# Nanobody substitutions against an MPN domain-containing protein

Target, an MPN domain-containing protein from unclassified Candidatus Omnitrophota: MITQIIIPNEIQEKIIAHCLKNYPKEACGILAGKGGQAEIIYPLINISENPELCYLIDAKEQLKVFKEIRAKSLEITAIYHSHTHTEAYPSAKDLELAFYPDSFYVIVTLADKNKPKIRAFKIIEGKIKELNIKEKETNG

Starting binder, a nanobody numbered sequentially along the chain: QVQLVETGGGLVQPGGSLRLSCTASGFTSSSYLLTWYRQAPGKQRELVAVILRLVDFTNYTDSVRGRFTISRDNTKNMVYLQMNSLKPEDTAVYYCNVSYSDSWGQGTQVTVSS

A model of the two together, with the target as the first chain:
């Protein structure tokens, strides 16, 4: 049933800008919206001890963002992070961190900083399903 | 397909300025970065500057930082490179491009006389 995530182009570029500004450290953050469509980006600080290889979001900051999302009557659309040296595909560590089965996961690769690529996934019980990223719903 | 046309090159004295222009159209959803590259004789093409198409982000190679400014005007499908304080080592053919395009324009020659 779920085969796509809607991320407007401006939000896609905000994700990329955040990831590029943090290079060579992995960037991370949360997208919020309704109905599988991202409306707001929440860039977060990567507090991992190995930030060039892993990401970790501070639990207090994550809770603060969840409260803001709820207050706006929105839901979590996706959790995003970047890979600075590898492709945009979930690693074994990313699968361990996929605690929110109802969320999508968005990964940006900067293995070539001049050619960023965004991919999106649903992760359910360790199984990875890639989603199509659309800038908006097509009504044609 | 992406269409790229570079203009504005020329011969200039050291310390001078030039403004390069690029008409860029035919973008895809993966066309996030607009770039300027240059290729000096006998050298590999190298990145000079990048700008995101829709949001404010720029970056530069170290040798041009503080001297060159990349900008864009999306209403005109234009990307610019303002080059100040030009040096002989900036002599090259300059190309614009976008991420994931394998098409190249003819480029524009910049020559800084020694």
């Amino acid at each position: 049933m779920i085969t796509q995530i809607i991320i407007p182009n401006e939000i896609q570029e905000k994700i990329i800008a955040h990831c590029l500004k943090n290079y060579p450290k992995e960037a991370c953050g949360i997208l919020a919206g309704k109905g599988g469509q991202a409306e707001i980006i929440y860039p977060l600080i990567n507090i991992s001890e190995n930030p060039e290889l892993c990401y970790l979001i501070d639990a207090k900051e994550q809770l603060k963002v969840f409260k803001e999302i709820r207050a706006k009557s929105l839901e979590i659309t996706a959790i995003y992070h970047s890979h600075t040296h590898t492709e945009a595909y979930p690693s074994a560590k990313d699968l361990e961190l996929a605690f929110y089965p109802d969320s999508f996961y968005v990964i940006v690769t900067l293995a070539d900083k001049n050619k960023p690529k965004i991919r999106a996934f649903k992760i359910i019980e360790g199984k990875i399903k890639e989603l199509n990223i659309k800038e908006k719903e097509t009504n044609g | 397909q992406v269409q790229l046309v570079e203009t504005g090159g020329g011969l200039v004295q050291p310390g001078g300025s030039l403004r390069l222009s690029c008409t860029a159209s035919g973008f895809t959803s993966s066309s996030y970065l607009l770039t300027w590259y240059r290729q000096a004789p006998g050298k590999q093409r190298e990145l000079v500057a990048v700008i995101l198409r829709l949001v404010d982000f720029t970056n530069y190679t170290d040798s041009v930082r503080g001297r060159f400014t990349i900008s864009r005007d999306n209403t005109k499908n234009m990307v610019y490179l303002q080059m100040n304080s030009l040096k002989p080592e900036d002599t090259a053919v300059y190309y614009c491009n976008v991420s994931y395009s394998d098409s190249w324009g003819q480029g524009t020659q910049v020559t800084v006389s020694s």

Structures and outcomes alike are computed, not measured, so real binding may differ from what is described here.

1. What happens when two loops of the binder change at once, Leu33Phe in CDR1 + Ser99Leu in CDR3? Prediction: the variant is strongly disfavored by the calculation, and the starting design stays the baseline. In the baseline, Leu33 rests against the target's Asn114 and Pro116, while Ser99 only grazes Asn114, Lys115 and Pro116. With both substitutions the model no longer settles on a docked arrangement. Both new side chains are larger, so crowding is a possible cause, but the pair cannot be separated.

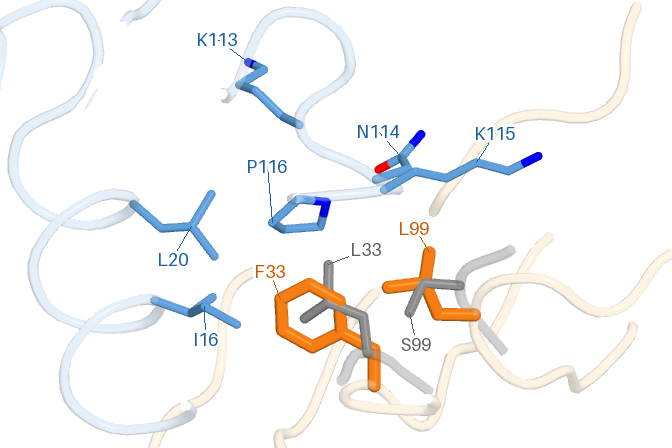
Leu33Phe + Ser99Leu, with the old side chains gray, the new ones orange and the target's residues, including Asn114, Lys115 and Pro116, blue. These views use one predicted model apiece and draw its polar contacts as dashes; the text follows the consensus of the predictions, so the two can differ.

2. Can aromatic bulk replace a leucine in CDR2 while a tyrosine in CDR3 becomes charged, as in Leu52Phe + Tyr100Arg? Prediction: this is expected to be a much weaker binder, and neither substitution is kept. Baseline Leu52 sits against Glu13, Ile16 and Ala17 of the target. Tyr100 touches Lys115 and Pro116, and its side chain hydrogen-bonds to the backbone of Lys115. None of this survives in a dependable form. Arg100 would bring positive charge close to the target's Lys115, a plausible source of repulsion, though Phe52 may be equally to blame.

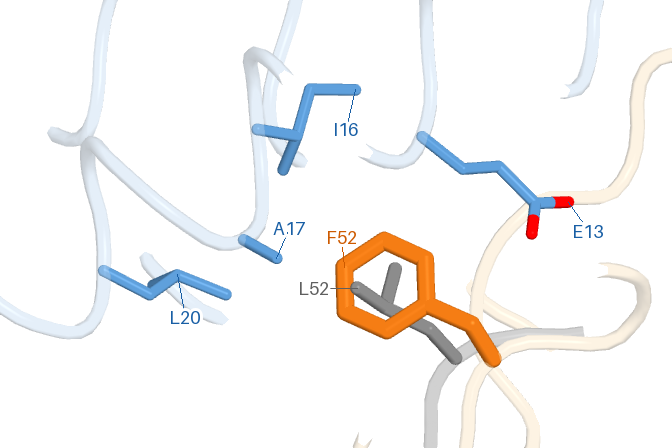
Leu52Phe beside the target's Glu13, Ile16, Ala17 and Leu20.

3. What if both loops turn small and polar, with Leu54Asn in CDR2 + Tyr100Ser in CDR3? Prediction: computed binding goes far down, and the baseline is unchanged. Leu54 normally lies against the target's Asn9 and Glu13, and its backbone hydrogen-bonds to Glu13; Tyr100 holds the contacts with Lys115 and Pro116 described above. The variant gives no trustworthy placement for either new residue. Probably too much nonpolar and aromatic surface is lost, but the shares of the two substitutions are unknown.

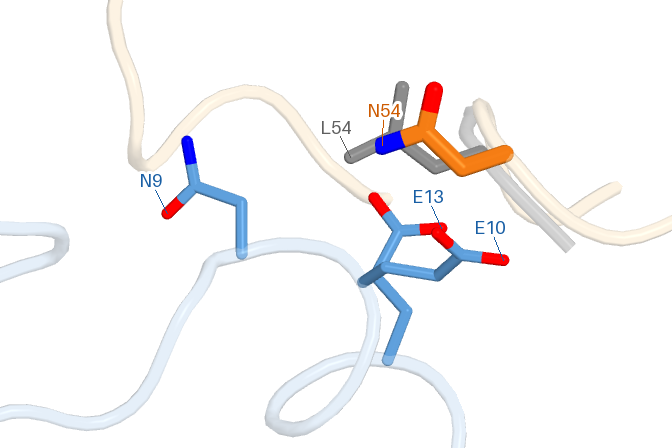
Leu54Asn, laid onto the earlier design's pose, near the target's Asn9, Glu10 and Glu13.

4. Does a positive charge in CDR2 make up for a lost aromatic ring in CDR1, as in Tyr32Ser + Val55Arg? Prediction: the variant is predicted to weaken binding greatly, so both residues revert. In the baseline, Tyr32 hydrogen-bonds to the target's Gln12 and covers Gln12, Ile16 and Ile118. Val55 touches Glu13 and hydrogen-bonds to it through its own backbone. Arg55 could in principle attract Glu13, yet the model finds no reliable docking. Serine is too small to cover what tyrosine covers, which may be part of the reason.

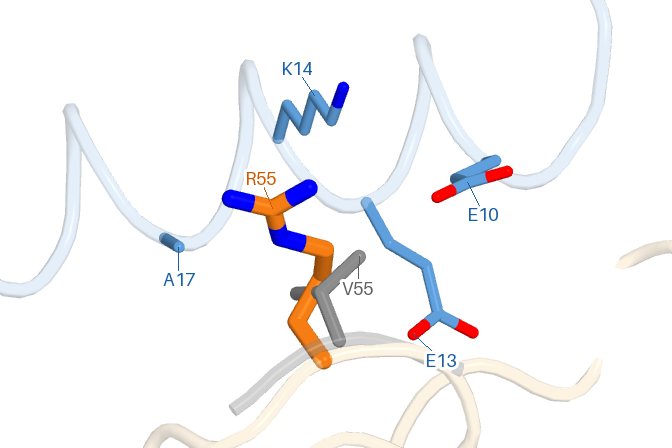
Val55Arg, laid onto the earlier design's pose, near the target's Glu10, Glu13, Lys14 and Ala17.

5. How much does one long, charged side chain in CDR2 matter when it is cut short by Arg53Thr? Prediction: it is predicted to diminish binding sharply, and Arg53 stays. The only listed contact of Arg53 is a hydrogen bond from its backbone to the target's Glu13. Threonine has a backbone too, so the contacts do not explain why the docked arrangement becomes uncertain.

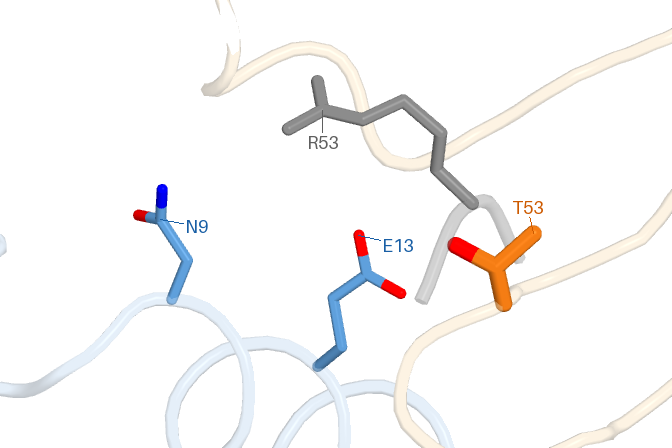
Arg53Thr, laid onto the earlier design's pose, near the target's Asn9 and Glu13.

6. Is a slightly smaller nonpolar side chain good enough in CDR2, as in Leu52Val? Prediction: the calculation strongly disfavors it, and Leu52 is retained. Leucine reaches Glu13, Ile16 and Ala17 on the target; with valine, the model loses confidence in how the two proteins meet. Valine is just as nonpolar but shorter, so reduced reach is a reasonable inference.

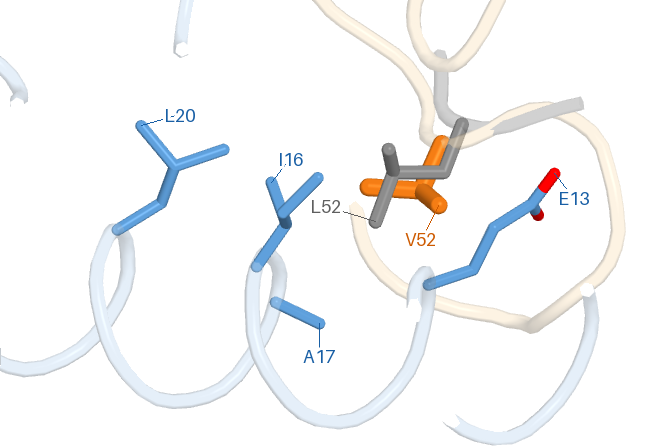
Leu52Val beside the target's Glu13, Ile16, Ala17 and Leu20.

7. Can CDR1 carry a positive charge at position 33, as in Leu33Lys? Prediction: a much weaker binder is expected, and the baseline keeps its leucine. Leu33 makes nonpolar contact with the target's Asn114 and Pro116, and no firm contact can be assigned to Lys33. A charged group is probably a poor replacement for a nonpolar one beside Pro116.

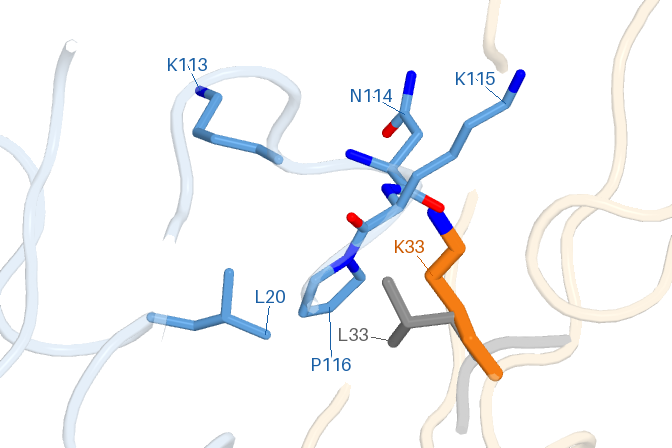
Leu33Lys, laid onto the earlier design's pose, near the target's Asn114, Lys115 and Pro116.

8. If one aromatic ring works in CDR1, does a larger one work too, as in Tyr32Trp? Prediction: computed binding drops by a large margin, and Tyr32 remains. The tyrosine combines a hydrogen bond to Gln12 with contact to Gln12, Ile16 and Ile118 of the target. For tryptophan the predicted docking is unsettled. It is bulkier and lacks tyrosine's hydroxyl, and either difference could matter.

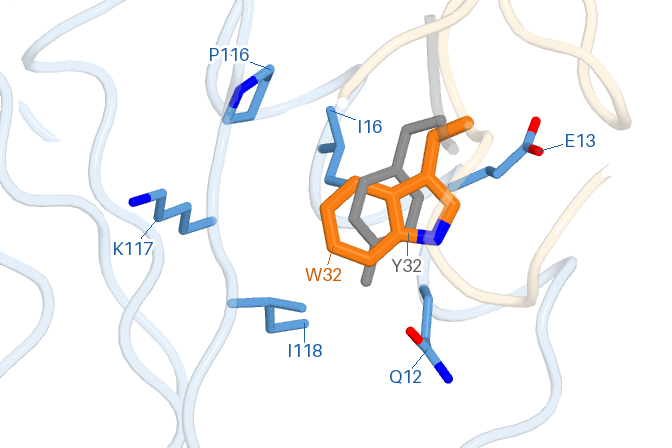
Tyr32Trp beside the target's Gln12, Ile16 and Ile118.

9. Would a lysine in CDR2 profit from acidic residues on the target, as in Leu54Lys? Prediction: the variant is predicted to weaken binding severely and is set aside. Leu54 lies against Asn9 and Glu13, with a backbone hydrogen bond to Glu13. Opposite charges attract, so Lys54 might look promising, but the model cannot place it with confidence. The likely cost is the loss of leucine's nonpolar character.

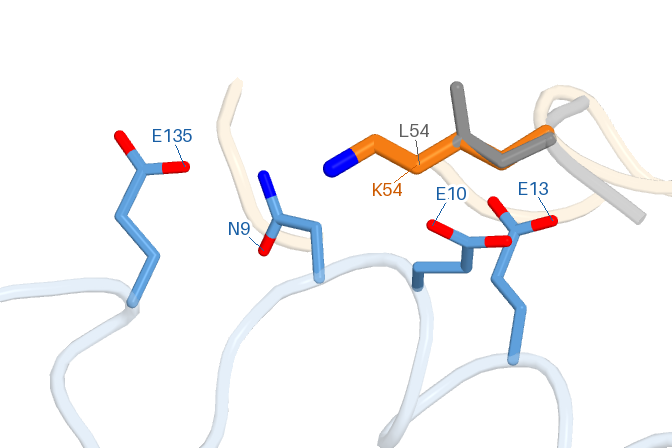
Leu54Lys, laid onto the earlier design's pose, near the target's Asn9, Glu10, Glu13 and Glu135.

10. What does a ring with a hydroxyl do at the CDR2 leucine, as in Leu52Tyr? Prediction: it is strongly disfavored by the calculation, leaving the baseline as it was. The contacts of Leu52 with Glu13, Ile16 and Ala17 have no dependable counterpart in the variant. Tyrosine is larger and more polar, and so probably a poor match for the space leucine fills.

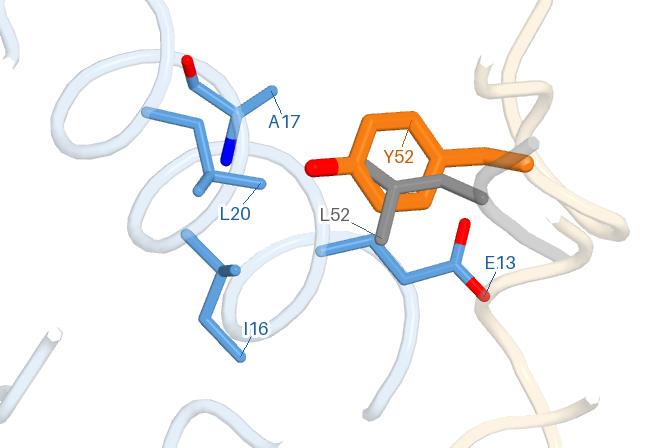
Leu52Tyr beside the target's Glu13, Ile16, Ala17 and Leu20.

11. Can the tyrosine in CDR1 move over by one place, as in Tyr32Leu + Leu33Tyr? Prediction: the variant is expected to be a weaker binder, and the original order is kept. Here the model does give a docked arrangement. Leu32 touches the target's Asn9, Gln12 and Glu13, but the hydrogen bond to Gln12 and the contacts with Ile16 and Ile118 are gone. Tyr33 meets Lys115 and Pro116, and its side chain hydrogen-bonds to the backbone of Pro116. Elsewhere on the binder, Ser29 gains a backbone hydrogen bond to Asn9, Tyr37 a side-chain hydrogen bond to the backbone of Asn114, and Val55 contact with Lys14. Tyr100, however, loses its contacts with Lys115 and Pro116. The gains apparently do not repay the losses.

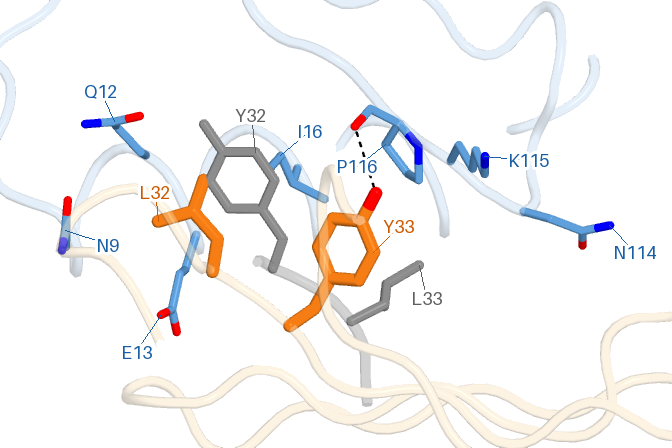
Tyr32Leu + Leu33Tyr among the target's Gln12, Ile16, Asn114, Lys115 and Pro116.

12. Does CDR2 accept a ring in place of its arginine, as in Arg53His? Prediction: computed binding is about level with the baseline, which is not replaced. His53 keeps the backbone hydrogen bond to the target's Glu13, while Leu47, in the framework, loses its contact with Asn114. Retaining the Glu13 bond fits the near-equal result.

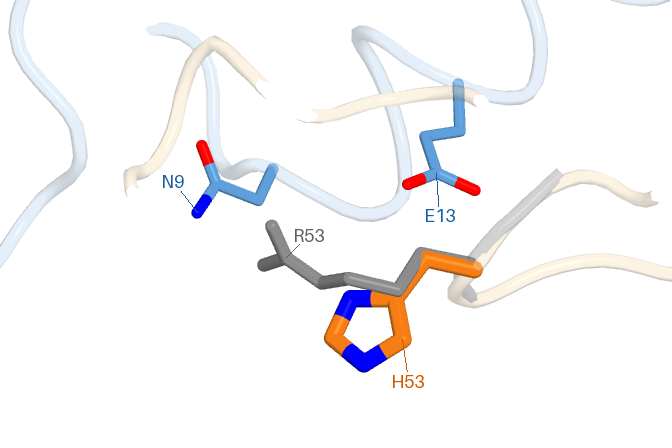
Arg53His near the target's Asn9 and Glu13.

13. What if the CDR1 leucine only changes shape while CDR3 loses a side chain, as in Leu33Ile + Ser99Gly? Prediction: binding is predicted to diminish greatly, and both substitutions are dropped. Leu33's contacts with Asn114 and Pro116, and the light touch of Ser99 nearby, give way to an uncertain arrangement. Isoleucine is as nonpolar as leucine, so polarity cannot be the reason there. Glycine may loosen CDR3, but the pair leaves the cause open.

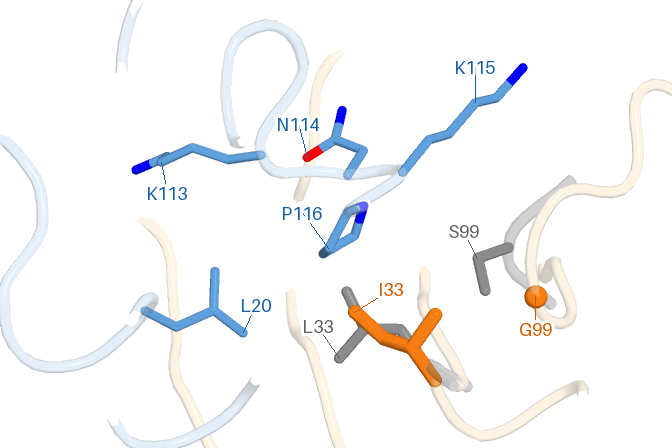
Leu33Ile + Ser99Gly near the target's Asn114, Lys115 and Pro116.

14. Can two side chains be trimmed to smaller nonpolar ones, Val55Ala in CDR2 + Tyr100Val in CDR3? Prediction: this is expected to be a far weaker binder, and the baseline stands. Val55 gives up its dependable contact with the target's Glu13, and Tyr100 its contacts with Lys115 and Pro116. Val100 also has no side-chain group able to hydrogen-bond to the Lys115 backbone, a likely contributor, though Ala55 may add to the loss.

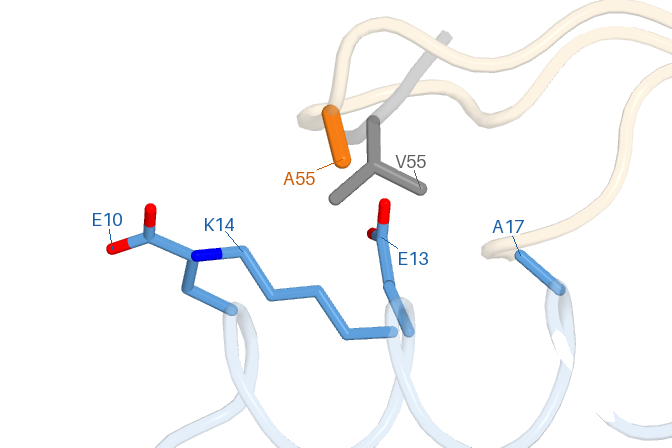
Val55Ala near the target's Glu10, Glu13, Lys14 and Ala17.

15. If positive charge is preserved in CDR2 while CDR1 loses its ring, as in Tyr32Ser + Arg53Lys, does the design hold? Prediction: computed binding goes down steeply, and neither substitution is carried forward. Tyr32's contacts with Gln12, Ile16 and Ile118, and the backbone bond from residue 53 to Glu13, can no longer be relied on. Keeping the charge at 53 is evidently not enough here, and the small Ser32 is a plausible weak point.

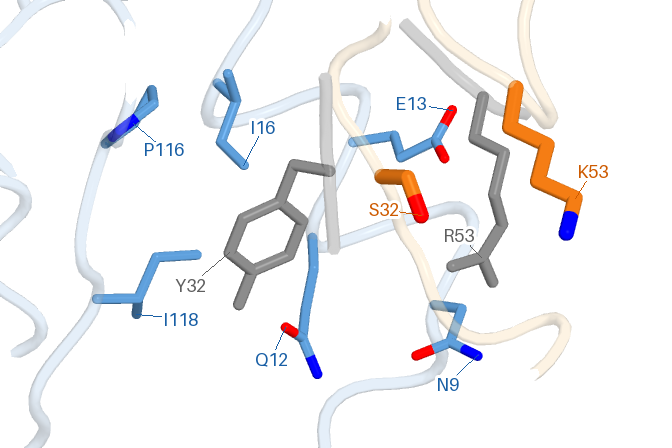
Tyr32Ser + Arg53Lys near the target's Gln12, Glu13, Ile16 and Ile118.

16. What if polar and charged groups replace two nonpolar ones, Leu33Gln in CDR1 + Val55Arg in CDR2? Prediction: the calculation disfavors the variant by a wide margin, and the baseline is untouched. Leu33's contact with Asn114 and Pro116 and Val55's with Glu13 both lose a credible pose. Lost nonpolar character is a fair inference, though not one that can be assigned to either position.

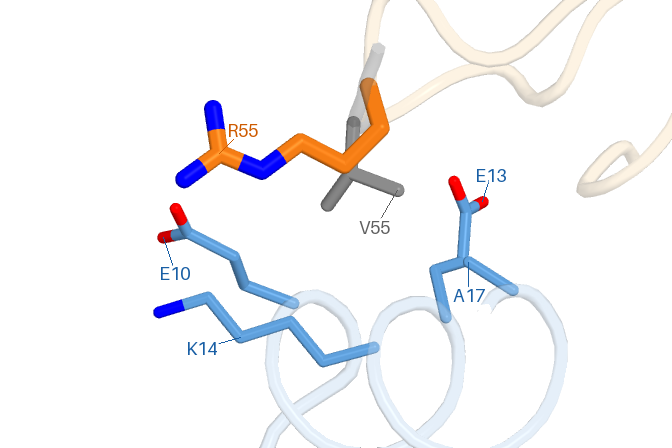
Val55Arg, laid onto the earlier design's pose, near the target's Glu10, Glu13, Lys14 and Ala17.

17. Can a smaller polar ring do the work of the CDR3 tyrosine, as in Tyr100His? Prediction: it is predicted to boost binding, and His100 becomes part of the baseline. The histidine still lies against the target's Lys115, while its side-chain hydrogen bond shifts from the backbone of Lys115 to that of Pro116. Histidine remains both aromatic and able to hydrogen-bond, which may be why it suits this spot.

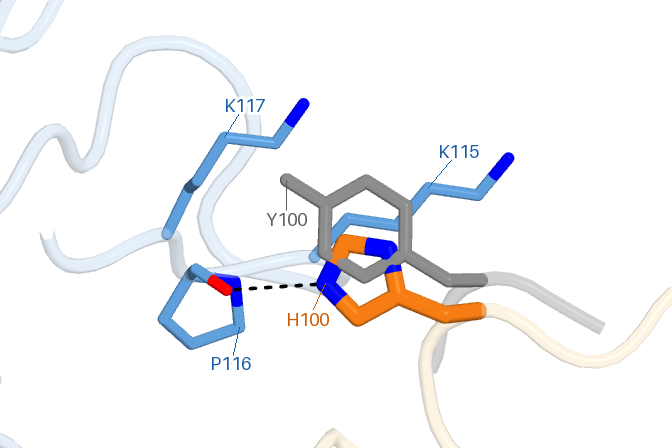
Tyr100His beside the target's Lys115, Pro116 and Lys117.

18. With His100 in place, what do two neighboring changes in CDR2 do, Asp56Pro + Phe57Tyr? Prediction: the variant is favored by the calculation, and both substitutions join the baseline. Asp56 has no steady contact before, and Pro56 only brushes the target's Ala17 and Lys21. Phe57 touches Ala17, Leu20 and Lys21; Tyr57 keeps the last two. Val55, itself unchanged, gains contact with Glu10 and Lys14. That wider contact may account for the gain, but the pair does not show which substitution matters.

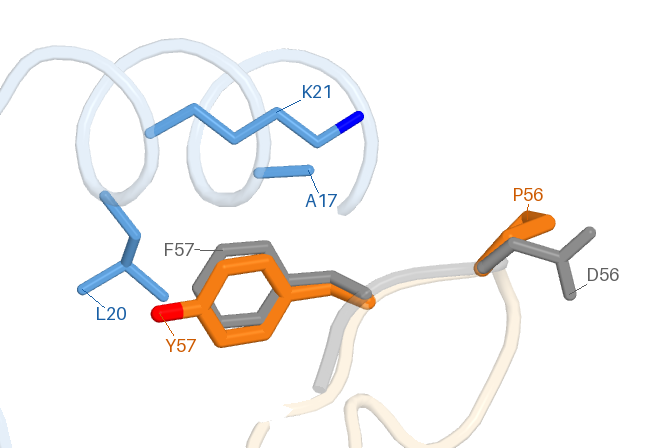
Asp56Pro + Phe57Tyr beside the target's Ala17, Leu20 and Lys21.

The best design overall carries Tyr100His + Asp56Pro + Phe57Tyr, and is predicted to bind far more strongly than the starting one: QVQLVETGGGLVQPGGSLRLSCTASGFTSSSYLLTWYRQAPGKQRELVAVILRLVPYTNYTDSVRGRFTISRDNTKNMVYLQMNSLKPEDTAVYYCNVSHSDSWGQGTQVTVSS

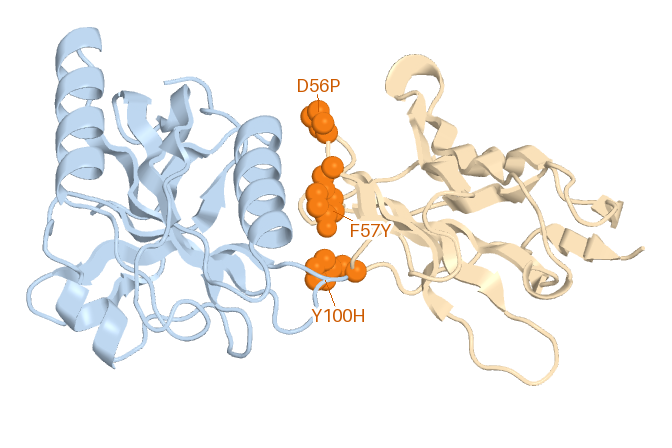
The whole final complex, with the target pale blue, the binder pale orange and the side chains that differ from the start shown as orange spheres.

What does this target want from a binder? The predictions favor a nonpolar CDR2 surface against the helix residues Glu13 and Ala17. Leucine at 52 is the clearest case, since valine and tyrosine each fail there alone. Leucine is also preferred at 54, where lysine fails alone despite the acidic Glu13 nearby. At 55, valine is the safer choice, although arginine and alanine are tried only in company. Position 53 bonds through its backbone and accepts histidine but not threonine, for reasons the contacts leave unclear.

In CDR1, the predictions favor tyrosine at 32, for contact with Gln12, Ile16 and Ile118, and leucine at 33, beside Asn114 and Pro116. Tryptophan at 32 and lysine at 33 each fail alone; the other replacements there also lose, but always in pairs.

In CDR3, position 100 calls for a ring that can also hydrogen-bond to the backbone at Lys115 or Pro116. Histidine is preferred to tyrosine, while arginine, serine and valine appear only in losing pairs. Tyrosine at 57, against Leu20 and Lys21, is favored together with proline at 56, their separate worth unknown. Above all, the predictions advise against trading these nonpolar contacts for charge in the hope of attracting Glu13.